Design review: a nanobody against Flavobacterium N-acetylmuramoyl-L-alanine amidase

The target is N-acetylmuramoyl-L-alanine amidase from Flavobacterium, an enzyme class that cuts the bond between sugar and peptide in the bacterial cell wall. The chain used here may be one domain of it.

Target sequence: MKKSIPLFLTCAALVSFAFVKPDTKTTKQINVVIDAGHGGTDFGATSSSGTEKLIVEQITTKIKFLNKNENIVIHLTRNEDKYISLSDRTAIINNIKPDLVLSLHVNQSANLAKSGMEFYVANESVASEKSILIANALRTKFSQNNTLKSSEVKKAPFFILKKSVAPAVLVELGYMSNLDDREYLINDLEQNKIAATIVAFISELK

The binder is a nanobody, numbered sequentially along the chain shown rather than by an antibody scheme.

Starting binder sequence: EVQLVESGGGVVQPGGSLRLSCVASRIGSNIGLMAWYRQTPGNQRDWLATIESNGLADYADSVKGRFTVSRDNAKNTVYLQMNSLRPEDTALYYCRDQQNNYWGQGTLVTVSS

Backbone model:
């Protein structure tokens, strides 16, 4: 009579797989920092129907909601209505050393006719070349999925872009001073489309 | 630090039901965006459901209509009601603080006759 040694090994193997902690993944994680501009006492651009700080916070919450992939880890510079300095934002970014930084903003102009999305990269940074490639790809993704037009990718000496060690893009989502842009940006369904575009773009990075 | 503790796993027959709980401890009332995932050996964790602080929820197609996520904010607890369980629902089930990227330890669900 053969004793059930093979059966015990089979049962032990099945039980071991069923009870093994699942943090032994081999798939590379993609780390993205989403920087919701302003917060707390810093309202950013303002209007009678919305504030920059609230619009960008609402969009980042939707980005977190829509992300279903465990291999994409989204970090926020803020997850509530609080003030965070530019240097603290860059310290968070540079401690994480993410694959991408997206800084979300809403523009404002004395010229009420100015409208549309704008994409910025640093003049010079450690990751300038990669930032330009990502900004152009992100701009293209938005043009396919959203209604606001955008200009060509621009360079600017924004602190968060300049001081980031990772590829970084600042996105002006539209103009608070423009009535049509503002109505678009405060609309819950349009915010959800903006967030979905960003999540889809991030998912395509690997 | 946030600590998430899942419970309510066990062995159930096909067609049965279980309710999982996830209790957030060591933080006050600040559970925000929460999610449920599951994992089979050798695979990535699969997303099942996400629930906002106001109760708005979304579900993976594979569980829609069978699973329901809910929350009790006063207790810092999120639930997963699992009905019409199938053998392919056998997995380690995880609660996630989706807002802050914390994972629980998992609770085992086994669906077998």
């Amino acid at each position: 009579m053969k004793k059930s040694i093979p059966l015990f090994l089979t049962c032990a193997a099945l039980v071991s797989f069923a009870f093994v902690k699942p943090d032994t993944k081999t798939t590379k994680q993609i780390n993205v920092v989403i920087d919701a501009g302003h917060g707390g006492t810093d309202f950013g651009a303002t209007s009678s129907s919305g504030t920059e700080k609230l619009i960008v916070e609402q969009i980042t919450t939707k980005i977190k909601f829509l992300n279903k992939n465990e291999n994409i880890v989204i970090h926020l510079t803020r997850n509530e209505d609080k003030y965070i300095s530019l240097s603290d934002r860059t310290a968070i970014i540079n401690n994480i050393k993410p694959d991408l930084v997206l800084s979300l903003h809403v523009n404002q102009s004395a010229n009420l006719a100015k409208s549309g999305m704008e994409f910025y990269v640093a003049n010079e940074s450690v990751a300038s070349e990669k930032s330009i490639l990502i900004a152009n790809a992100l701009r293209t993704k938005f043009s396919q999925n959203n209604t606001l037009k955008s200009s060509e990718v621009k360079k600017a000496p924004f602190f968060i872009l300049k001081k980031s060690v990772a590829p970084a893009v600042l996105v002006e989502l539209g103009y608070m001073s423009n009535l049509d842009d503002r109505e678009y940006l405060i609309n819950d369904l349009e915010q959800n489309k903006i967030a979905a575009t960003i999540v889809a773009f991030i998912s395509e990075l690997k | 630090e946030v600590q998430l503790v899942e419970s309510g796993g066990g062995v159930v027959q096909p067609g049965g039901s279980l309710r999982l709980s996830c209790v957030a401890s060591r933080i006050g009332s600040n559970i925000g965006l929460m999610a449920w995932y599951r994992q089979t050996p050798g695979n990535q964790r699969d997303w099942l459901a996400t629930i906002e602080s106001n109760g708005l929820a979304d579900y993976a197609d594979s569980v829609k209509g069978r699973f329901t996520v809910s929350r009790d904010n006063a207790k810092n607890t999120v639930y997963l009601q699992m009905n019409s369980l199938r053998p392919e629902d056998t997995a380690l089930y995880y609660c996630r603080d989706q807002q802050n990227n914390y994972w629980g330890q998992g609770t085992l669900v086994t669906v077998s006759s």

The site combines a greasy patch with charge. Lys64 and Phe65 lie on a target helix, a polar loop runs from Asn67 to Asn71, and a strand begins at Ile72. In the starting design, the binder's Leu33, Thr50, Glu52 and Asp58 packed against the target's Phe65. Its Arg45 formed a salt bridge with the target's Glu70, Trp47 packed on Lys68, and the CDR3 residues Gln98, Gln99 and Asn101 gathered around Lys64.

Nothing here was measured: structures and outcomes alike are computed, and whether any of these designs really binds is unknown. Each mutant was compared with the working design, the best found up to that point.

Trial 1. The mutant carried p.Thr50Phe + p.Asn100Ser + p.Asn101His. In the working design, Thr50 in CDR2 packed on the target's Phe65, and Asn100 in CDR3 only grazed Asn79. Asn101 did more, hydrogen bonding to Lys64 and to the backbone of Ile74 while packing on Val73. For the binder carrying all three mutations, the association with the target was predicted to be strongly disfavored relative to the working design, which was kept. The model could not place the mutant reliably, so no new contacts can be read. Replacing Asn101 may have cost its polar contacts, but the three mutations cannot be separated.

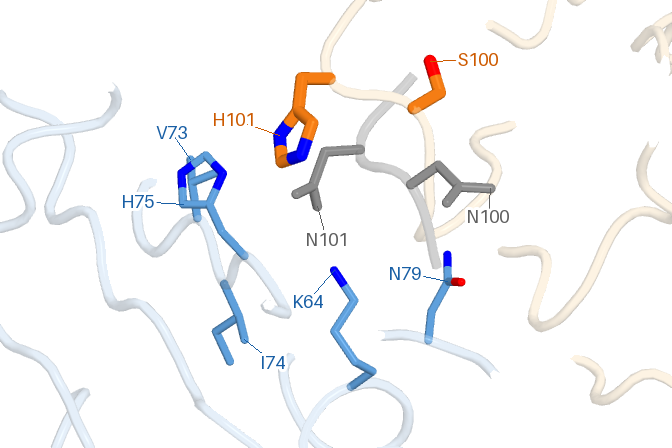
Close-up of p.Asn101His and p.Asn100Ser laid onto the earlier design's pose, with the old side chains gray, the new ones orange, and the target's Lys64, Val73, Ile74, His75 and Asn79 blue. These views use one predicted model apiece and draw its polar contacts as dashes; the text follows the consensus of the predictions, so the two can differ.

Trial 2. The mutation was p.Leu56Phe, in CDR2. Leu56 sat at the edge of the interface, with only a slight contact to the target's Phe65. Binding after p.Leu56Phe was predicted to be about the same, and the working design was not replaced. Phe56 did pack on Phe65, as one aromatic ring against another plausibly would, but the added contact brought no clear predicted gain.

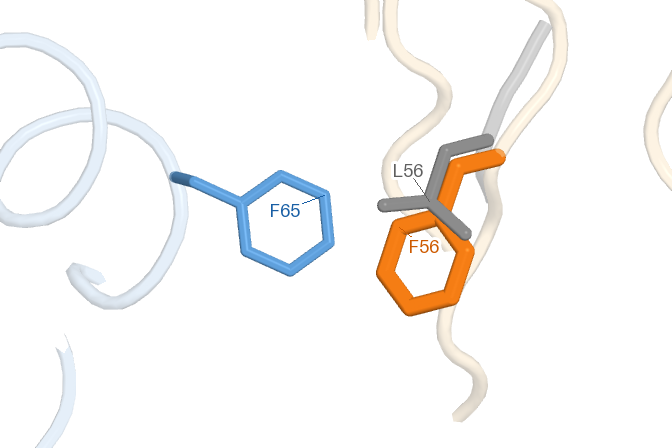
Close-up of p.Leu56Phe with the target's Phe65.

Trial 3. The mutation was p.Gln99Ser, in CDR3. Gln99 made a hydrogen bond to Lys64 through its own backbone, and its side chain packed on the target's Asn79. The p.Gln99Ser variant was predicted to bind the target much worse, so the working design stood. Its position on the target was too uncertain to show what replaced those contacts. Serine is shorter than glutamine, and may have left too little side chain to pack here.

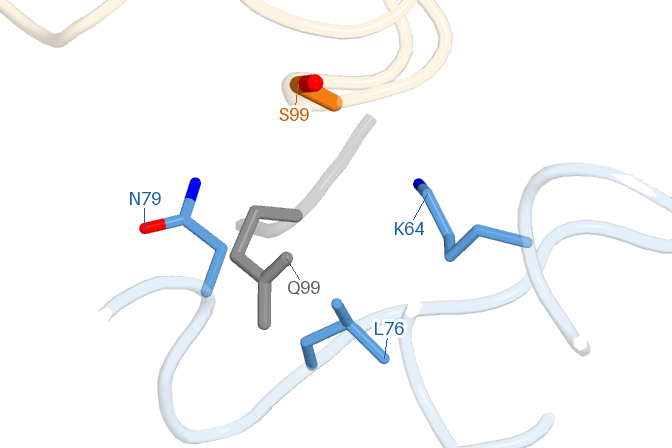
Close-up of p.Gln99Ser with the target's Lys64, Leu76 and Asn79.

Trial 4. The mutant combined p.Leu33Phe + p.Leu56Val + p.Asn100Glu. Leu33, in CDR1, packed on the target's Lys64 and Phe65; Leu56 and Asn100 had only marginal contacts, with Phe65 and Asn79 respectively. For the binder carrying this trio, the association with the target was predicted to be far less favorable than for the working design, which remained in place. No dependable arrangement emerged. Leu33 had the most contact to lose, and phenylalanine's larger ring may have fitted poorly there, though the trial cannot assign the blame.

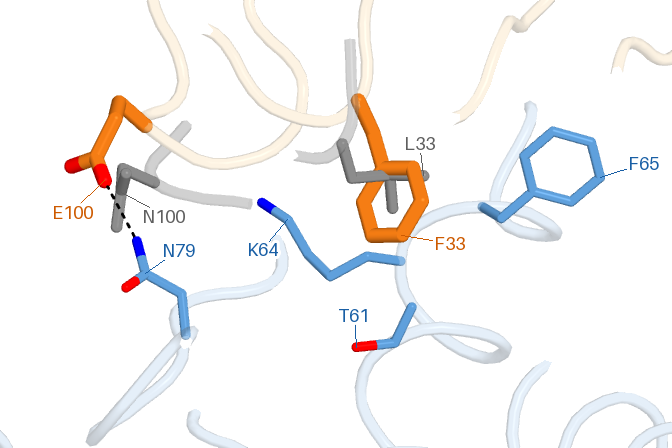
Close-up of p.Leu33Phe and p.Asn100Glu with the target's Thr61, Lys64, Phe65 and Asn79.

Trial 5. The mutation was p.Gln98Val, in CDR3. Gln98 was bonded twice over: its backbone to Lys64, and its side chain to the backbones of the target's Lys64 and Asn67. Binding after p.Gln98Val was predicted to be much weaker, and the working design was retained. The mutant's pose was not trustworthy enough to interpret. A likely reason is that valine's side chain cannot hydrogen bond, so it could not have replaced glutamine's links to the target backbone.

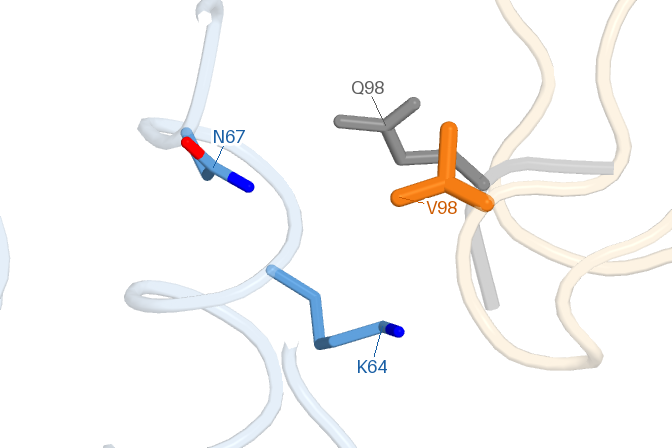
Close-up of p.Gln98Val laid onto the earlier design's pose, with the target's Lys64 and Asn67.

Trial 6. The mutation was p.Leu33Tyr, which put a larger, partly polar ring where Leu33 had packed on the target's Lys64 and Phe65. The p.Leu33Tyr variant was predicted to bind the target far worse, leaving the working design unchanged. Again the model settled on no reliable placement. Tyrosine's added bulk and its hydroxyl group may both have suited this greasy contact poorly.

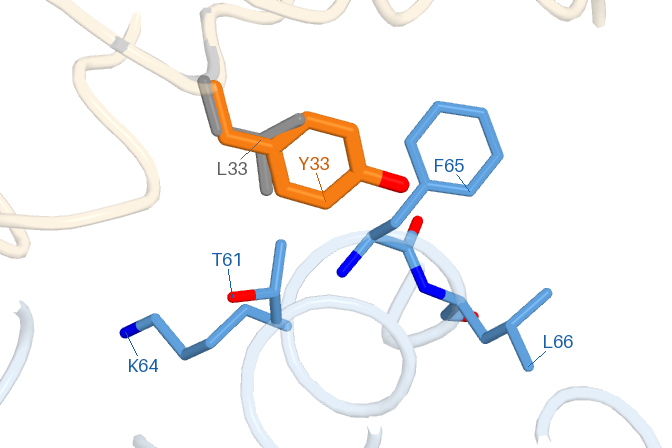
Close-up of p.Leu33Tyr laid onto the earlier design's pose, with the target's Thr61, Lys64, Phe65 and Leu66.

Trial 7. The mutation was p.Gln99Phe, at the position already tried as serine. Gln99 still had its backbone hydrogen bond to Lys64 and its packing on Asn79. For the binder carrying p.Gln99Phe, the association with the target was predicted to be favored over the working design, and this mutant became the new one. The pose shifted. Phe99 packed on the target's Thr61, Lys64, Leu76 and Asn79, while its backbone bond to Lys64 and Gln98's side-chain bond to the Lys64 backbone were lost. The broader packing of a large aromatic side chain probably outweighed those losses.

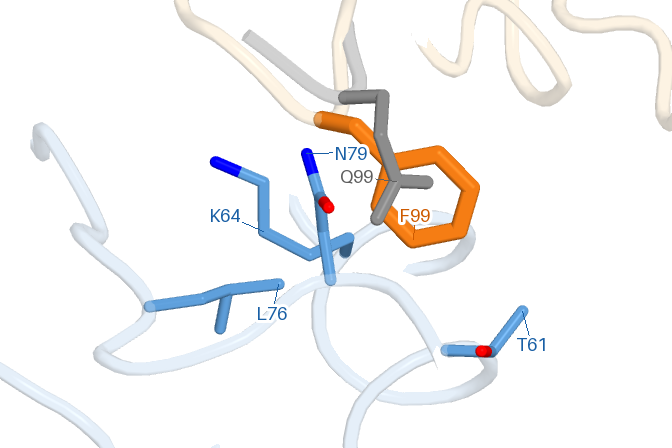
Close-up of p.Gln99Phe with the target's Thr61, Lys64, Leu76 and Asn79.

Trial 8. The mutant carried p.Leu33Ser + p.Arg96His + p.Asn101Tyr. Leu33 packed on Lys64 and Phe65, Arg96 in CDR3 lightly touched the target's Glu70, and Asn101 hydrogen bonded to Lys64 and the Ile74 backbone and packed on Val73. Binding after this triple change was predicted to be much weaker, so the Phe99 design was kept. The interface could not be modelled with confidence. Serine is small and polar, a poor substitute for leucine's greasy surface, but the other two mutations may have contributed.

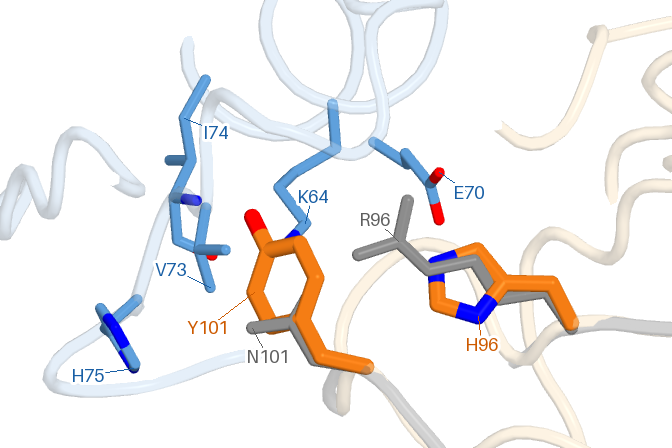
Close-up of p.Asn101Tyr and p.Arg96His laid onto the earlier design's pose, with the target's Lys64, Glu70, Val73, Ile74 and His75.

Trial 9. The mutation was p.Phe99Asn, which took away the ring packed on the target's Thr61, Lys64, Leu76 and Asn79. The p.Phe99Asn variant was predicted to bind the target worse, and the working design was kept. The pose moved again. Asn99 regained a backbone hydrogen bond to Lys64, but Tyr37 lost its bond to the Lys68 backbone and Asn100 lost its bond to Asn79. The small, uncharged side chain probably could not make up for the lost aromatic packing.

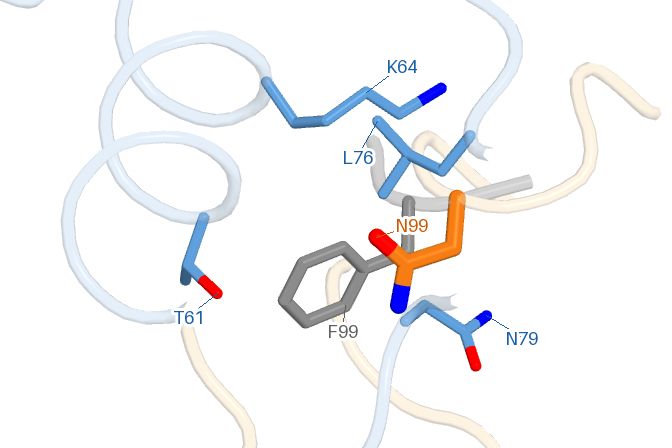
Close-up of p.Phe99Asn with the target's Thr61, Lys64, Leu76 and Asn79.

Trial 10. The mutant combined p.Asn30Gly + p.Arg96His + p.Asn100Leu. Asn30, in CDR1, brushed the target's Asn79 and Glu80, Arg96 lay lightly against Glu70, and Asn100 now hydrogen bonded to Asn79. For the binder carrying these mutations, the association with the target was predicted to be heavily disfavored relative to the working design, which was not displaced. No usable pose came with the prediction. Leucine cannot keep Asn100's side-chain hydrogen bond, but how much that mattered is hidden by the other changes.

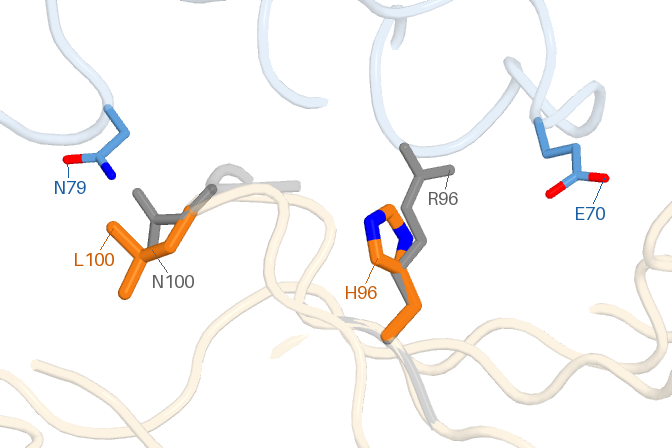
Close-up of p.Asn100Leu and p.Arg96His laid onto the earlier design's pose, with the target's Glu70 and Asn79.

Trial 11. The mutant carried p.Glu52Asp + p.Leu56Phe + p.Phe99Asp. Glu52 packed on the target's Phe65, Leu56 barely met the same residue, and Phe99 held its packing around Lys64. Binding after the three mutations was predicted to be stronger, and the mutant became the working design. Asp52 and Phe56 both packed on Phe65, while Asp99 formed a salt bridge with Lys64. The pose shifted, and Arg96 gained hydrogen bonds to the backbones of Asn69 and Glu70, while Gln98, Asn100 and Asn101 each lost one. The new pairing of opposite charges is a plausible source of the gain, though the trial does not isolate it.

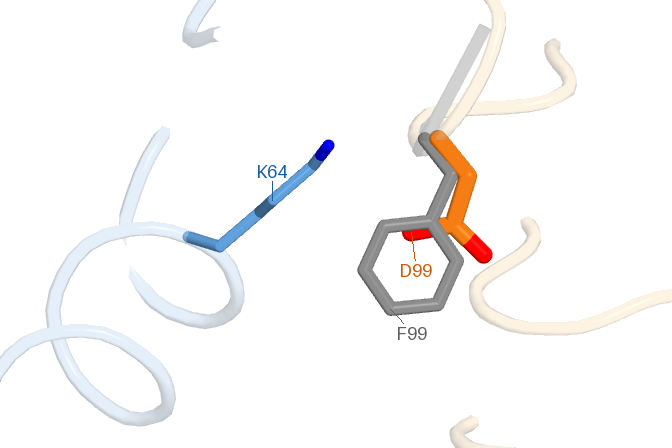
Close-up of p.Phe99Asp, with the old binder laid onto the new pose and the target's Lys64 shown.

Trial 12. The mutation was p.Leu33Trp. Leu33 had kept its packing on the target's Lys64 and Phe65 through both changes of working design. The p.Leu33Trp variant was predicted to bind the target much worse, and was set aside. Its contacts could not be resolved. Tryptophan is greasy but far larger than leucine, so size is the likelier problem.

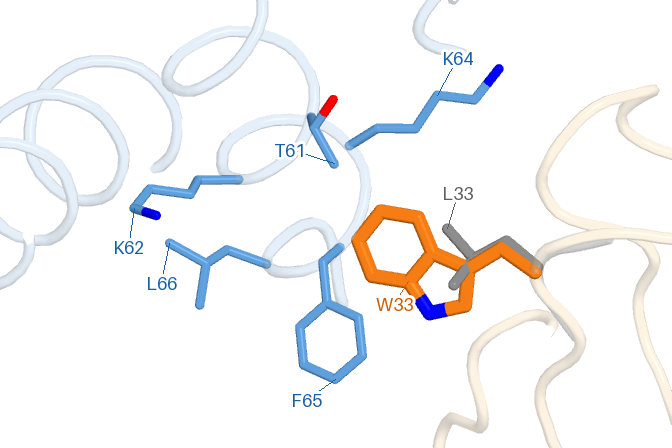
Close-up of p.Leu33Trp laid onto the earlier design's pose, with the target's Thr61, Lys62, Lys64, Phe65 and Leu66.

Trial 13. The mutation was p.Leu33Asn, a side chain close to leucine in size but polar, at the same contact with Lys64 and Phe65. For the binder carrying p.Leu33Asn, the association with the target was predicted to be strongly disfavored relative to the working design, which was kept. Here the shifted pose could be read. Asn33 packed only on Phe65; Gln98 gained bonds to the backbones of Lys64 and Phe65, but Tyr37 lost its packing on Lys68 and Glu70. A polar side chain probably suited this greasy spot poorly.

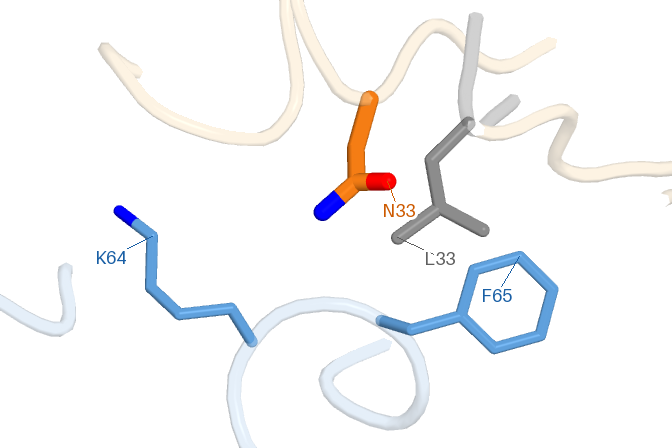
Close-up of p.Leu33Asn with the target's Lys64 and Phe65.

Trial 14. The mutation was p.Arg96His, now on its own. By this stage Arg96 hydrogen bonded to the backbones of the target's Asn69, Glu70 and Ile72, and packed on Glu70. Binding after p.Arg96His was predicted to be much weaker, so the working design stayed. The model offered no firm placement. Histidine is shorter and less reliably charged than arginine, and probably could not hold the same set of contacts beside an acidic residue.

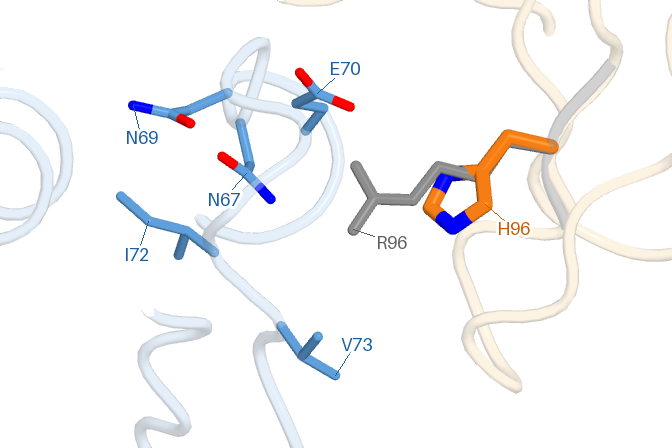
Close-up of p.Arg96His laid onto the earlier design's pose, with the target's Asn67, Asn69, Glu70, Ile72 and Val73.

Trial 15. The mutation was p.Asn101Gly, which removed a side chain that hydrogen bonded to the target's Gln29 and packed on Val73. The p.Asn101Gly variant was predicted to bind the target better, and it became the working design. Gly101 barely met Gln29 or Val73. After a shift in pose, however, Pro41 packed on the target's Phe19, and Asp99 packed on Lys64 as well as pairing with its charge. Glycine's small size may have let the binder settle closer, but the contacts do not fully explain the gain.

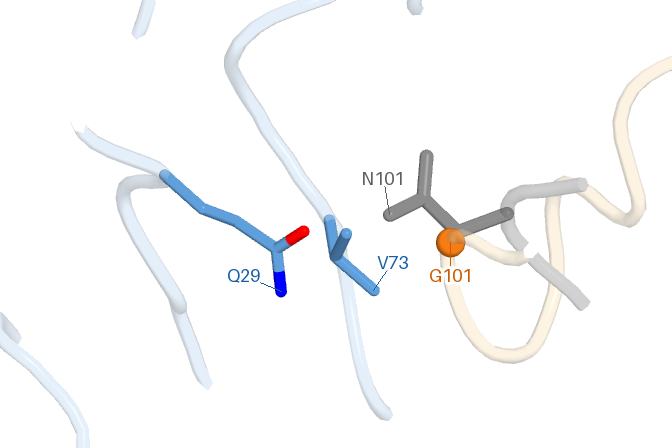
Close-up of p.Asn101Gly with the target's Gln29 and Val73.

The best design overall was this last mutant, carrying p.Glu52Asp + p.Leu56Phe + p.Gln99Asp + p.Asn101Gly relative to the start. It was predicted to bind far better than the starting design, with a confidently modelled interface.

Final binder sequence: EVQLVESGGGVVQPGGSLRLSCVASRIGSNIGLMAWYRQTPGNQRDWLATIDSNGFADYADSVKGRFTVSRDNAKNTVYLQMNSLRPEDTALYYCRDQDNGYWGQGTLVTVSS

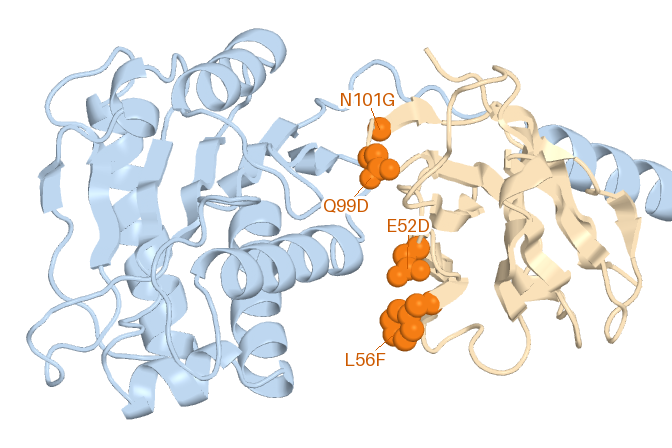
The whole final complex, with the target pale blue, the binder pale orange, and the side chains that differ from the start shown as orange spheres.

What this target wants from a binder, as far as the predictions go, is a compact greasy contact at Phe65 flanked by well-matched charges. Position 33 favored leucine: tyrosine, tryptophan and asparagine each failed there alone, and phenylalanine and serine failed in company, so both bulk and polarity are best avoided. Around it, Thr50, Asp52, Phe56 and Asp58 also packed on Phe65. Phe56 was neutral when tested alone, however, and Asp52 was never tested alone.

Position 99 faces Lys64. Phenylalanine improved on glutamine there, while serine and asparagine did worse than the residues they replaced. Aspartate, with its salt bridge, arrived in a winning combination, so an acidic residue is favored but not proven as the cause. Position 96 called for arginine, to reach the target backbone from Asn69 to Ile72 and lie against Glu70; histidine is a poor replacement. Arg45 supplied a second positive charge for Glu70 and was never varied. Position 98 favored glutamine over valine, in keeping with a need for a side chain that can hydrogen bond to the target backbone.

At position 101 the predictions favored glycine over asparagine. Histidine and tyrosine appeared there only in losing combinations, so avoiding bulk is a reasonable precaution rather than a settled rule. Asn100's bond to Asn79 seems dispensable, since it was lost in a mutant predicted to bind better.